Scientist: This site on talin-1 is mostly helical, with leucines and a methionine lying among lysines and small polar residues. How does a 64-residue minibinder cover the greasy patches while accommodating the charges beside them?

The target sequence is GIDPFTQRDVDNALRAVGDASKRLLSDLLPPSTGTFQEAQSRLNEAAAGLNQAATELVQASRGTPQDLARASGRFGQDFSTFLEAGVEMAGQAPSQEDRAQVVSNLKGISMSSSKLLLAAKALSTDPASPNLKSQLAAAARAVTDSINQLITMCTQQA

The starting binder is DKIYAPLPGVLLREGGKKRYKEIYVVYDKKTQNIYAELVDEYGNPTVITDEEFDEIMSKAEPYN

The predicted pose of the binder on its target:
């Protein structure tokens, strides 16, 4: 049935994206203490997790509002993990230019992720909308494309 | 009529000063479109394209 609290998980996920993304605007990015290869491995793992969460969110858009809420919450959690790994990877960049490119890509992924979650929020109040389902799927593709672009860029930095 | 999701803002150098602007993602129920807005320090929004967003992010400076 319809639960007025189903918006809470989506709203928490949106807040997590915004809060995690705030770190991208700080001079206080954590110092990198491992190796480039360790950071790259963590980023690849977190990226796979977030890509899967985006896929599950698209699947959930065809289910119940509760399905959508749960998938949105998982996406928000995986986004926070992914952003942490991305910040670590930025700290391992070989140059300031490469670091700026990593951070810029992370900001783009944050935008695409927020669009995805906003589509999920809108759909939860209008579950039959084929337009919102289409926009949600498009936003998910934008997220996964941007993540894969970041992974490729970091591989080329190696 | 509209649903907003804030993103963290950006610092953009204008006239030698860092200015804080916020970015929101917006769903407009009437048009059923999702888009982004850049909101200046006075609260005035400007709709931005994905290309404009990319340009803004390339120019954004770290906080401090």
């Amino acid at each position: 049935g319809i639960d007025p609290f189903t918006q809470r998980d989506v709203d928490n996920a949106l807040r997590a994206v915004g809060d995690a993304s705030k770190r991208l605007l700080s001079d206080l990015l954590p110092p990198s203490t491992g190796t480039f290869q360790e950071a790259q491995s963590r980023l690849n793992e977190a990226a796979a997790g977030l890509n899967q969460a985006a896929t599950e969110l698209v699947q959930a858009s065809r289910g119940t509002p509760q399905d959508l809420a749960r998938a949105s919450g998982r996406f928000g959690q995986d986004f926070s993990t992914f952003l942490e790994a991305g910040v670590e990877m930025a700290g391992q960049a070989p140059s300031q230019e490469d670091r700026a490119q990593v951070v810029s890509n992370l900001k783009g992924i944050s935008m695409s992720s927020s669009k995805l979650l906003l589509a999920a929020k809108a759909l939860s109040t209008d579950p039959a909308s084929p337009n919102l389902k289409s926009q949600l799927a498009a936003a998910a593709r934008a997220v996964t494309d941007s993540i894969n672009q970041l992974i490729t860029m970091c591989t080329q930095q190696a | 009529d509209k649903i907003y999701a804030p993103l963290p803002g950006v610092l953009l150098r204008e006239g030698g000063k860092k200015r804080y602007k916020e970015i929101y993602v917006v769903y407009d129920k009437k048009t059923q479109n999702i888009y982004a807005e850049l909101v200046d320090e006075y609260g005035n929004p400007t709709v931005i394209t994905d290309e404009e967003f990319d340009e803004i992010m390339s120019k954004a400076e770290p906080y401090n």

Colleague: We can take it edit by edit, comparing each variant with the template, meaning the best design so far. All the structures and binding effects here come from computation, not measurement.

Scientist: Take Asn33Glu/Ala36Leu, both in the binder's fourth strand. Asn33 grazes target Gln135, and Ala36 rests against target Met111. Does the binder become less sticky?

Colleague: No, it's predicted to become stickier, and this variant becomes the template. Glu33 still only grazes Gln135, while Leu36 reaches both Met111 and Lys115 on the target. The longer side chain may cover more nonpolar surface, but neither edit is isolated, so neither can take the credit.

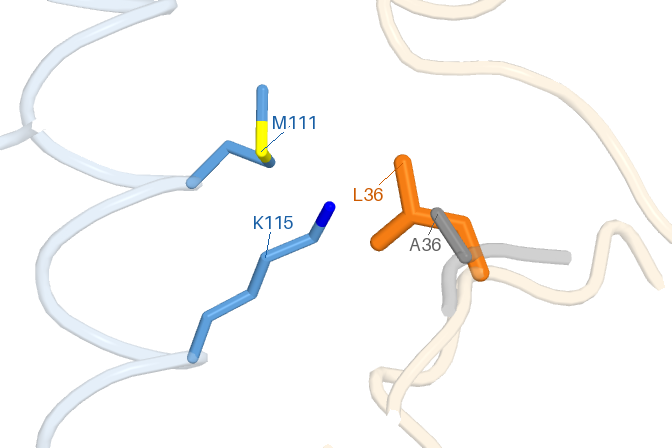
Ala36Leu beside target Met111 and Lys115, with the old side chain in gray, the new one in orange and target residues in blue. In every panel, a dashed line is a polar contact in that particular model; the text goes by what most predictions agree on, which may be fewer bonds.

Scientist: Binder Tyr42 sits in a loop, with no lasting target contact. Is Tyr42Asp harmful or helpful to the complex?

Colleague: Neither; the prediction is roughly neutral, so the template stands. Asp42 makes no lasting contact either, which probably explains why trading a ring for a charge matters so little.

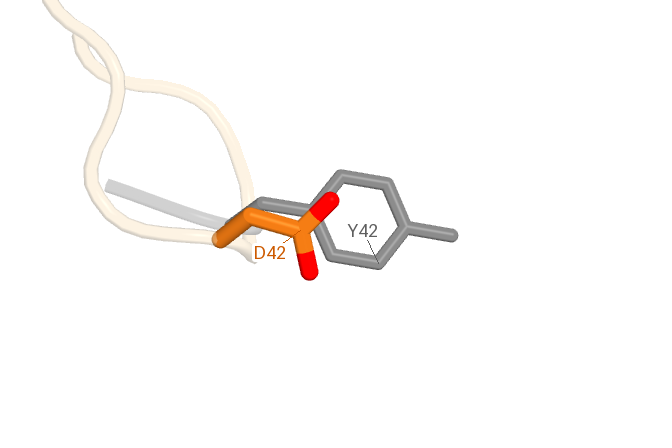
Tyr42Asp, with no target residue near enough to draw.

Scientist: Binder Glu33 only brushes target Gln135. Tell me whether Glu33Leu gains or loses affinity.

Colleague: Neither; predicted affinity is about unchanged, and Glu33 stays. Leucine brushes Gln135 just as lightly, suggesting that this position has little need of a charge.

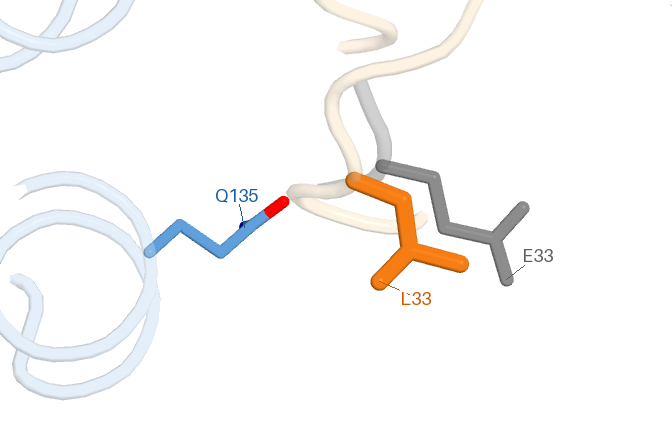
Glu33Leu near target Gln135.

Scientist: What would you expect from Leu36Pro/Asn64Gln? Binder Leu36 lies against target Met111 and Lys115, while the binder's terminal Asn64 has no stable contact in the template.

Colleague: Expect weaker binding, so both edits are dropped. Pro36 keeps Met111 but loses Lys115, and Gln64 finds no partner. Proline lacks a backbone NH and often distorts strands, which makes it the likelier cause, though the pair isn't separated.

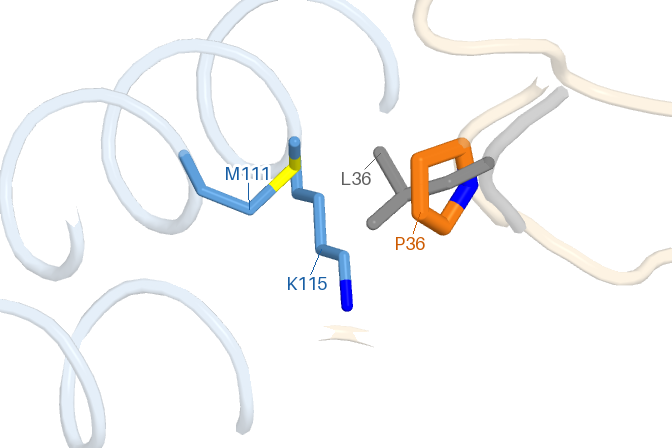
Leu36Pro beside target Met111 and Lys115.

Scientist: Val25, in the binder's third strand, nestles against target Ser114, Lys115 and Leu118. Say whether Val25Asp raises binding.

Colleague: It doesn't; it lowers predicted binding sharply, and valine stays. Asp25 keeps those neighbours and even hydrogen-bonds to Ser114 and the Lys115 backbone. Those bonds probably can't repay the cost of stripping water from a carboxylate next to a leucine.

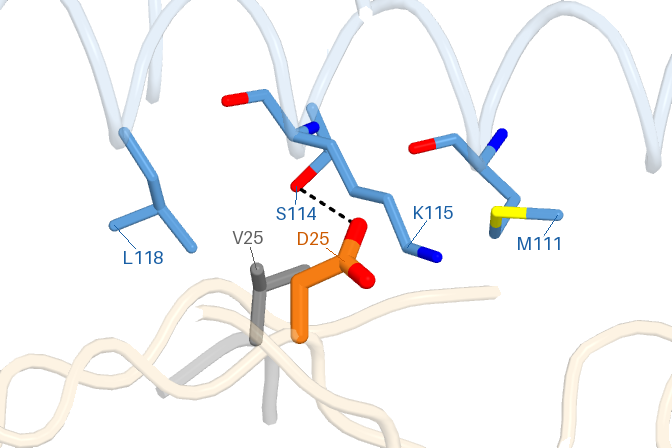
Val25Asp among target Met111, Ser114, Lys115 and Leu118.

Scientist: Assume Val25Tyr/Ala60Phe were introduced, replacing that same valine and a binder loop alanine that skims target Leu25. Is binding predicted to drop?

Colleague: Yes, steeply, so the template is kept. Tyr25 touches target Met111, Ser114 and Lys115 but loses Leu118, and Phe60 has no lasting contact. Binder Asp50 also loses its salt bridge to Lys115. The tyrosine may crowd its neighbours, which together with the aspartate result suggests a spot for something compact and nonpolar. Phe60 could contribute too.

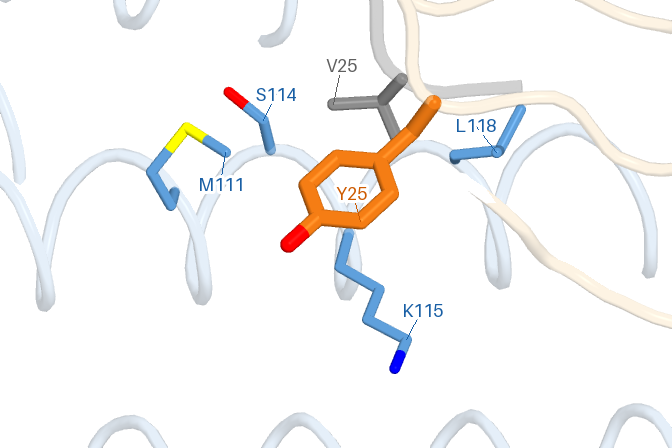
Val25Tyr among target Met111, Ser114, Lys115 and Leu118.

Scientist: Binder Pro8, in a loop, meets target Gly18, Ser21 and Lys22, and binder Leu36 covers target Met111 and Lys115. With Pro8Met/Leu36Ala, does the binder become less sticky?

Colleague: No, it's predicted to be about equally sticky, and the template stands. Met8 touches target Leu25 instead, and Ala36 keeps only Met111. The edits might offset each other, or both might matter little. Either way, it's a caution against calling Leu36 essential.

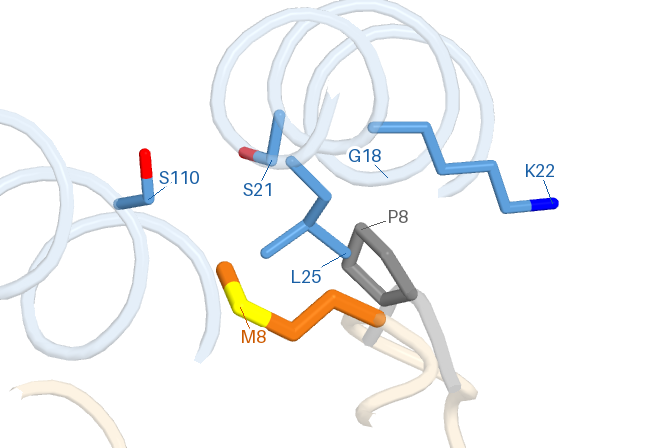
Pro8Met near target Gly18, Ser21, Lys22, Leu25 and Ser110.

Scientist: Is Leu7Tyr/Met57Glu harmful or helpful? Leu7, in the same binder loop, touches target Met111. Met57, in the binder's helix, lies against target Lys107 and hydrogen-bonds to it through the backbone.

Colleague: Roughly neutral in the prediction, so neither is adopted. Tyr7 contacts target Ser110, Met111 and Ser114, with a hydrogen bond to Ser110. Glu57 keeps the old contacts and adds a salt bridge to Lys107. Polar partners give up bonds to water when they pair, which may explain the lack of net gain.

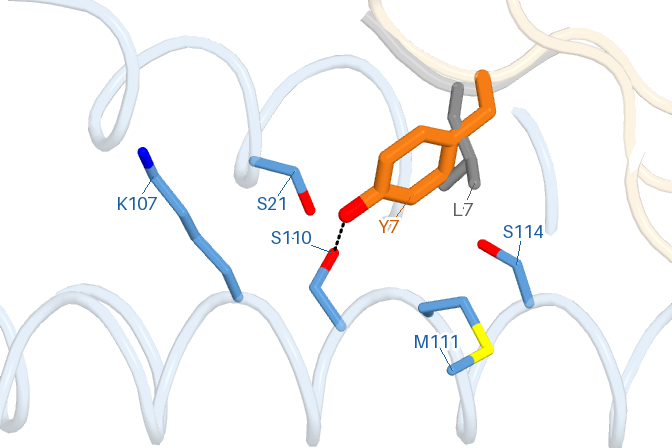
Leu7Tyr near target Ser21, Lys107, Ser110, Met111 and Ser114.

Scientist: Tyr4, in the binder's first strand, just reaches target Leu118. Ile34, in its fourth, sits against target Lys115 and Ala119. Does Tyr4Val/Ile34Gln gain or lose affinity?

Colleague: It loses predicted affinity and is set aside. Val4 remains marginal. Gln34 stays against Lys115 and hydrogen-bonds to its backbone, but loses Ala119. An amide may be a poor substitute for that hydrocarbon contact, although the edit at position 4 could also matter.

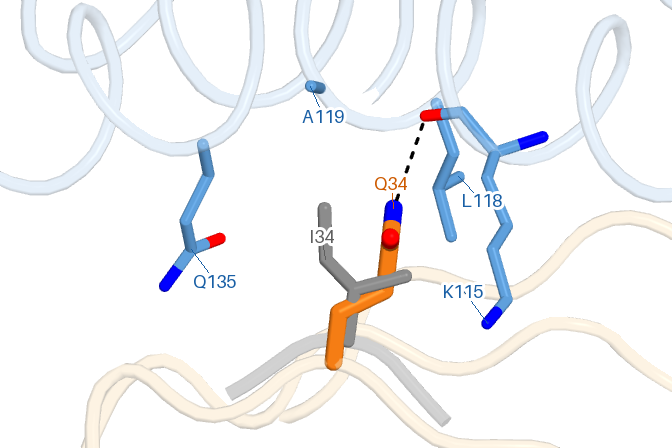
Ile34Gln near target Lys115, Leu118, Ala119 and Gln135.

Scientist: What would you expect if Leu36Phe put a ring where the binder's leucine meets target Met111 and Lys115?

Colleague: Expect roughly unchanged binding, so leucine stays. Phe36 touches the same residues, while contacts elsewhere are both gained and lost. The position seems to accept nonpolar side chains of different sizes without rewarding bulk beyond leucine.

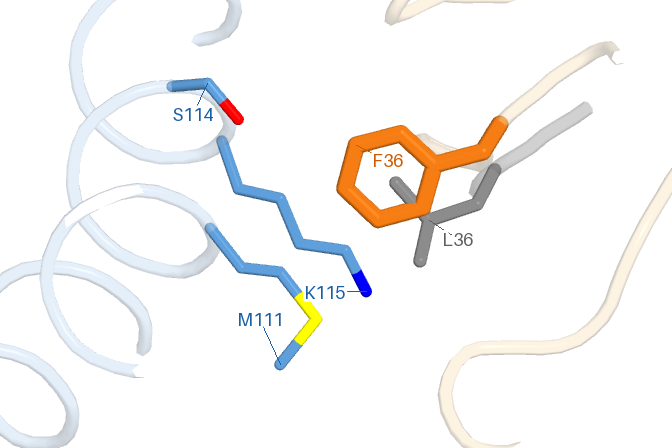
Leu36Phe beside target Met111, Ser114 and Lys115.

Scientist: Back to binder Leu7, against target Met111. Say whether Leu7Glu raises binding.

Colleague: It doesn't; predicted binding falls, and the edit is discarded. Glu7 hydrogen-bonds to target Ser114 but gives up Met111. The tyrosine in the neutral variant kept that contact, so covering the methionine seems to matter more than bonding to a serine.

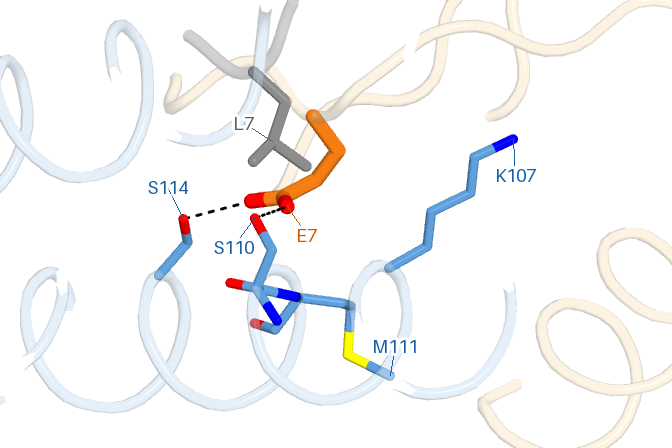
Leu7Glu near target Lys107, Ser110, Met111 and Ser114.

Scientist: Binder Gln32, in the fourth strand, hydrogen-bonds to target Asn131 and, through the backbone, to both Asn131 and Gln135. Binder Ile34 covers target Lys115 and Ala119. Assume Gln32Tyr/Ile34Asp were introduced. Is binding predicted to drop?

Colleague: Yes, by a lot, and the template is retained. No reliable bound arrangement emerges, so I can't describe new contacts. Removing the glutamine's amide and putting a charge on a nonpolar patch could each hurt. Both variants that make position 34 polar fare worse, but each carries a second edit.

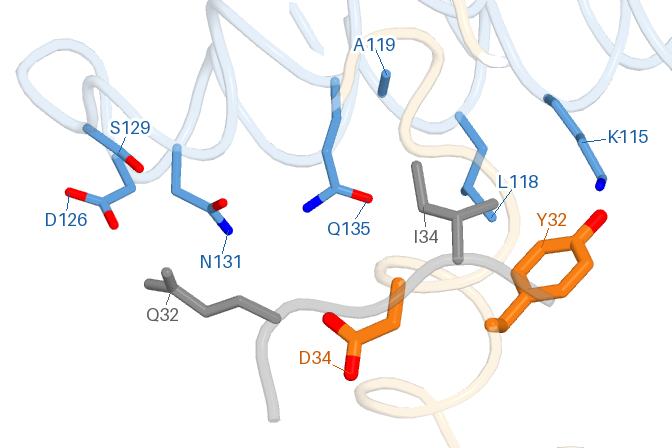
Gln32Tyr/Ile34Asp laid onto the template's pose, near target Lys115, Leu118, Ala119, Asp126, Ser129, Asn131 and Gln135.

Scientist: Tyr27, in the binder's third strand, spans target Leu118, Ala122 and Leu132. Asp50, in its helix, touches target Met111 and forms a salt bridge with Lys115. With Tyr27Lys/Asp50Thr, does the binder become less sticky?

Colleague: Yes, it's predicted to be far less sticky, and neither edit is kept. The binder's placement is too uncertain to read contacts from. The pair removes a ring from a hydrophobic patch and an acid from beside a lysine, and either loss might contribute.

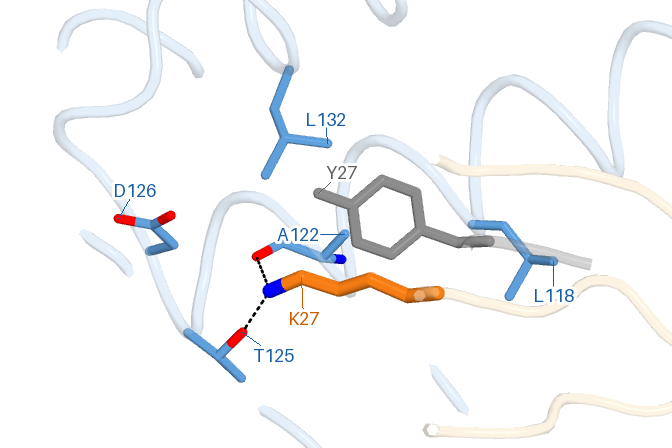
Tyr27Lys near target Leu118, Ala122, Thr125, Asp126 and Leu132.

Scientist: Ala5, in the binder's first strand, touches target Leu14, and binder Leu7 touches target Met111. Is Ala5Asp/Leu7Phe harmful or helpful?

Colleague: Harmful, according to the prediction, so the template stands. Asp5 still lies against Leu14, and Phe7 keeps Met111 while adding target Ser21 and Ser110. Since an earlier variant tolerates a ring at position 7, I suspect the charge against Leu14, though that edit is never tried alone.

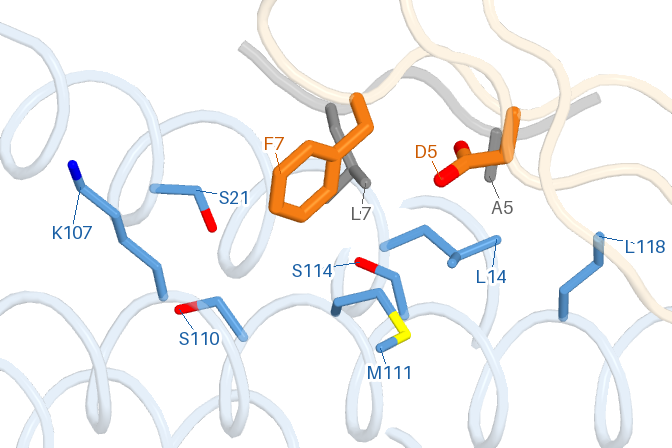
Ala5Asp/Leu7Phe near target Leu14, Ser21, Lys107, Ser110, Met111, Ser114 and Leu118.

Scientist: Take Asp50Ser by itself, where the binder's aspartate touches target Met111 and pairs with Lys115. Does it gain or lose affinity?

Colleague: It's predicted to lose affinity, so aspartate stays. Ser50 hydrogen-bonds to Lys115, but the salt bridge and the Met111 contact are gone. A short neutral side chain apparently can't replace the acid, which also fits the result for the variant carrying threonine here.

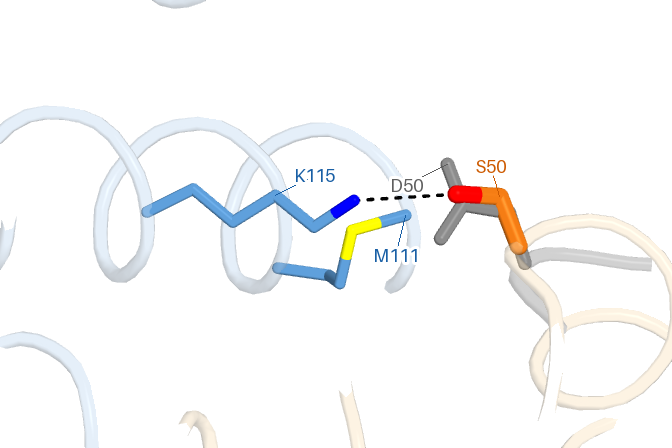
Asp50Ser beside target Met111 and Lys115.

Scientist: Phe53, in the binder's helix, leans on target Met111. What would you expect from Phe53Tyr?

Colleague: Expect stronger binding, and this becomes the template. Tyr53 keeps Met111, contacts target Lys107 and hydrogen-bonds to that lysine's backbone. Binder Val10 also picks up target Leu25. The likely advantage is that the hydroxyl adds a polar bond without sacrificing the ring's nonpolar contact.

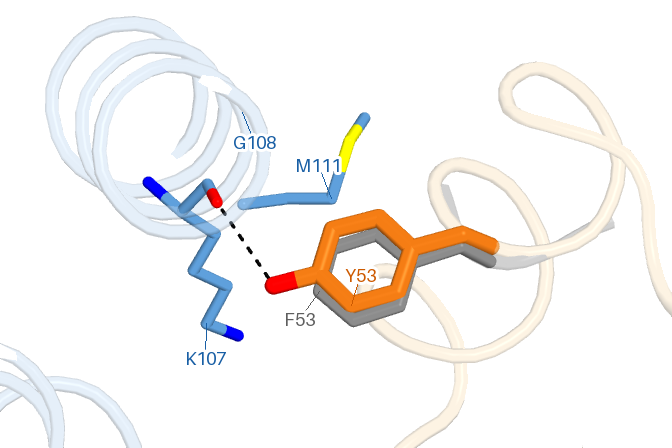
Phe53Tyr beside target Lys107, Gly108 and Met111.

Scientist: Lys2, in the binder's first strand, has no persistent target contact. Say whether Lys2Tyr raises binding.

Colleague: It doesn't; predicted binding is flat, and lysine stays. Tyr2 doesn't engage the target either, so its ring presumably has nothing there to cover.

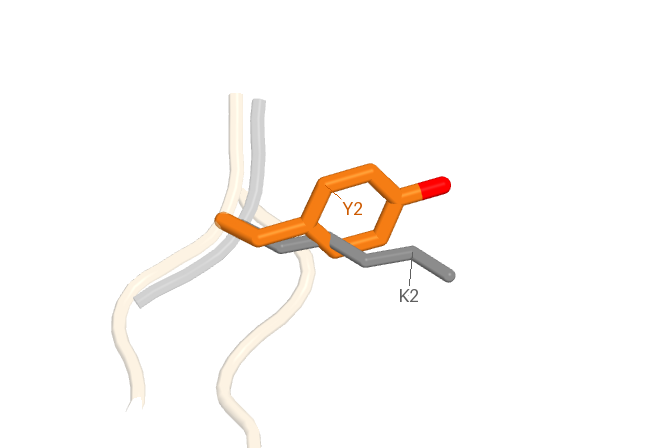
Lys2Tyr, with no target residue within drawing range.

Scientist: Which design comes out best overall?

Colleague: The one carrying Asn33Glu/Ala36Leu/Phe53Tyr. It's predicted to bind far better than the start, with a confidently modelled interface.

Its sequence is DKIYAPLPGVLLREGGKKRYKEIYVVYDKKTQEIYLELVDEYGNPTVITDEEYDEIMSKAEPYN

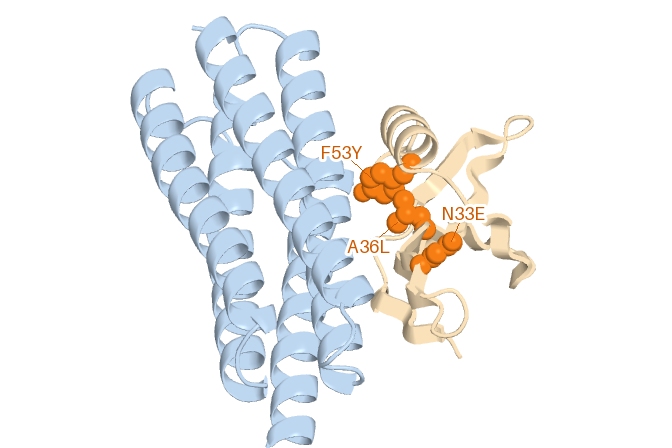
The final complex, with the target in pale blue, the binder in pale orange and side chains that differ from the start as orange spheres.

Scientist: So what does this target want from a binder?

Colleague: The predictions favor nonpolar cover along the target helix bearing Met111, Lys115 and Leu118. On the binder, that means a compact valine at 25, hydrophobic residues at 7 and 34, and a nonpolar side chain at 36, where size is flexible. They also favor keeping binder Tyr27 over target Leu118, Ala122 and Leu132, and binder Gln32 beside target Asn131, though those two are only changed in pairs.

The best-supported polar contacts are an acid at binder position 50 for target Lys115, and a tyrosine at 53 that reaches the target's Lys107 backbone while still covering Met111. Binder positions 2, 33 and 42 look tolerant.

Avoid acids at binder positions 7 and 25, and, less certainly, an acid at 5, polar residues at 34, a large ring at 25 and proline at 36. In these predictions, a new hydrogen bond doesn't make up for burying a charge or uncovering a hydrophobic patch.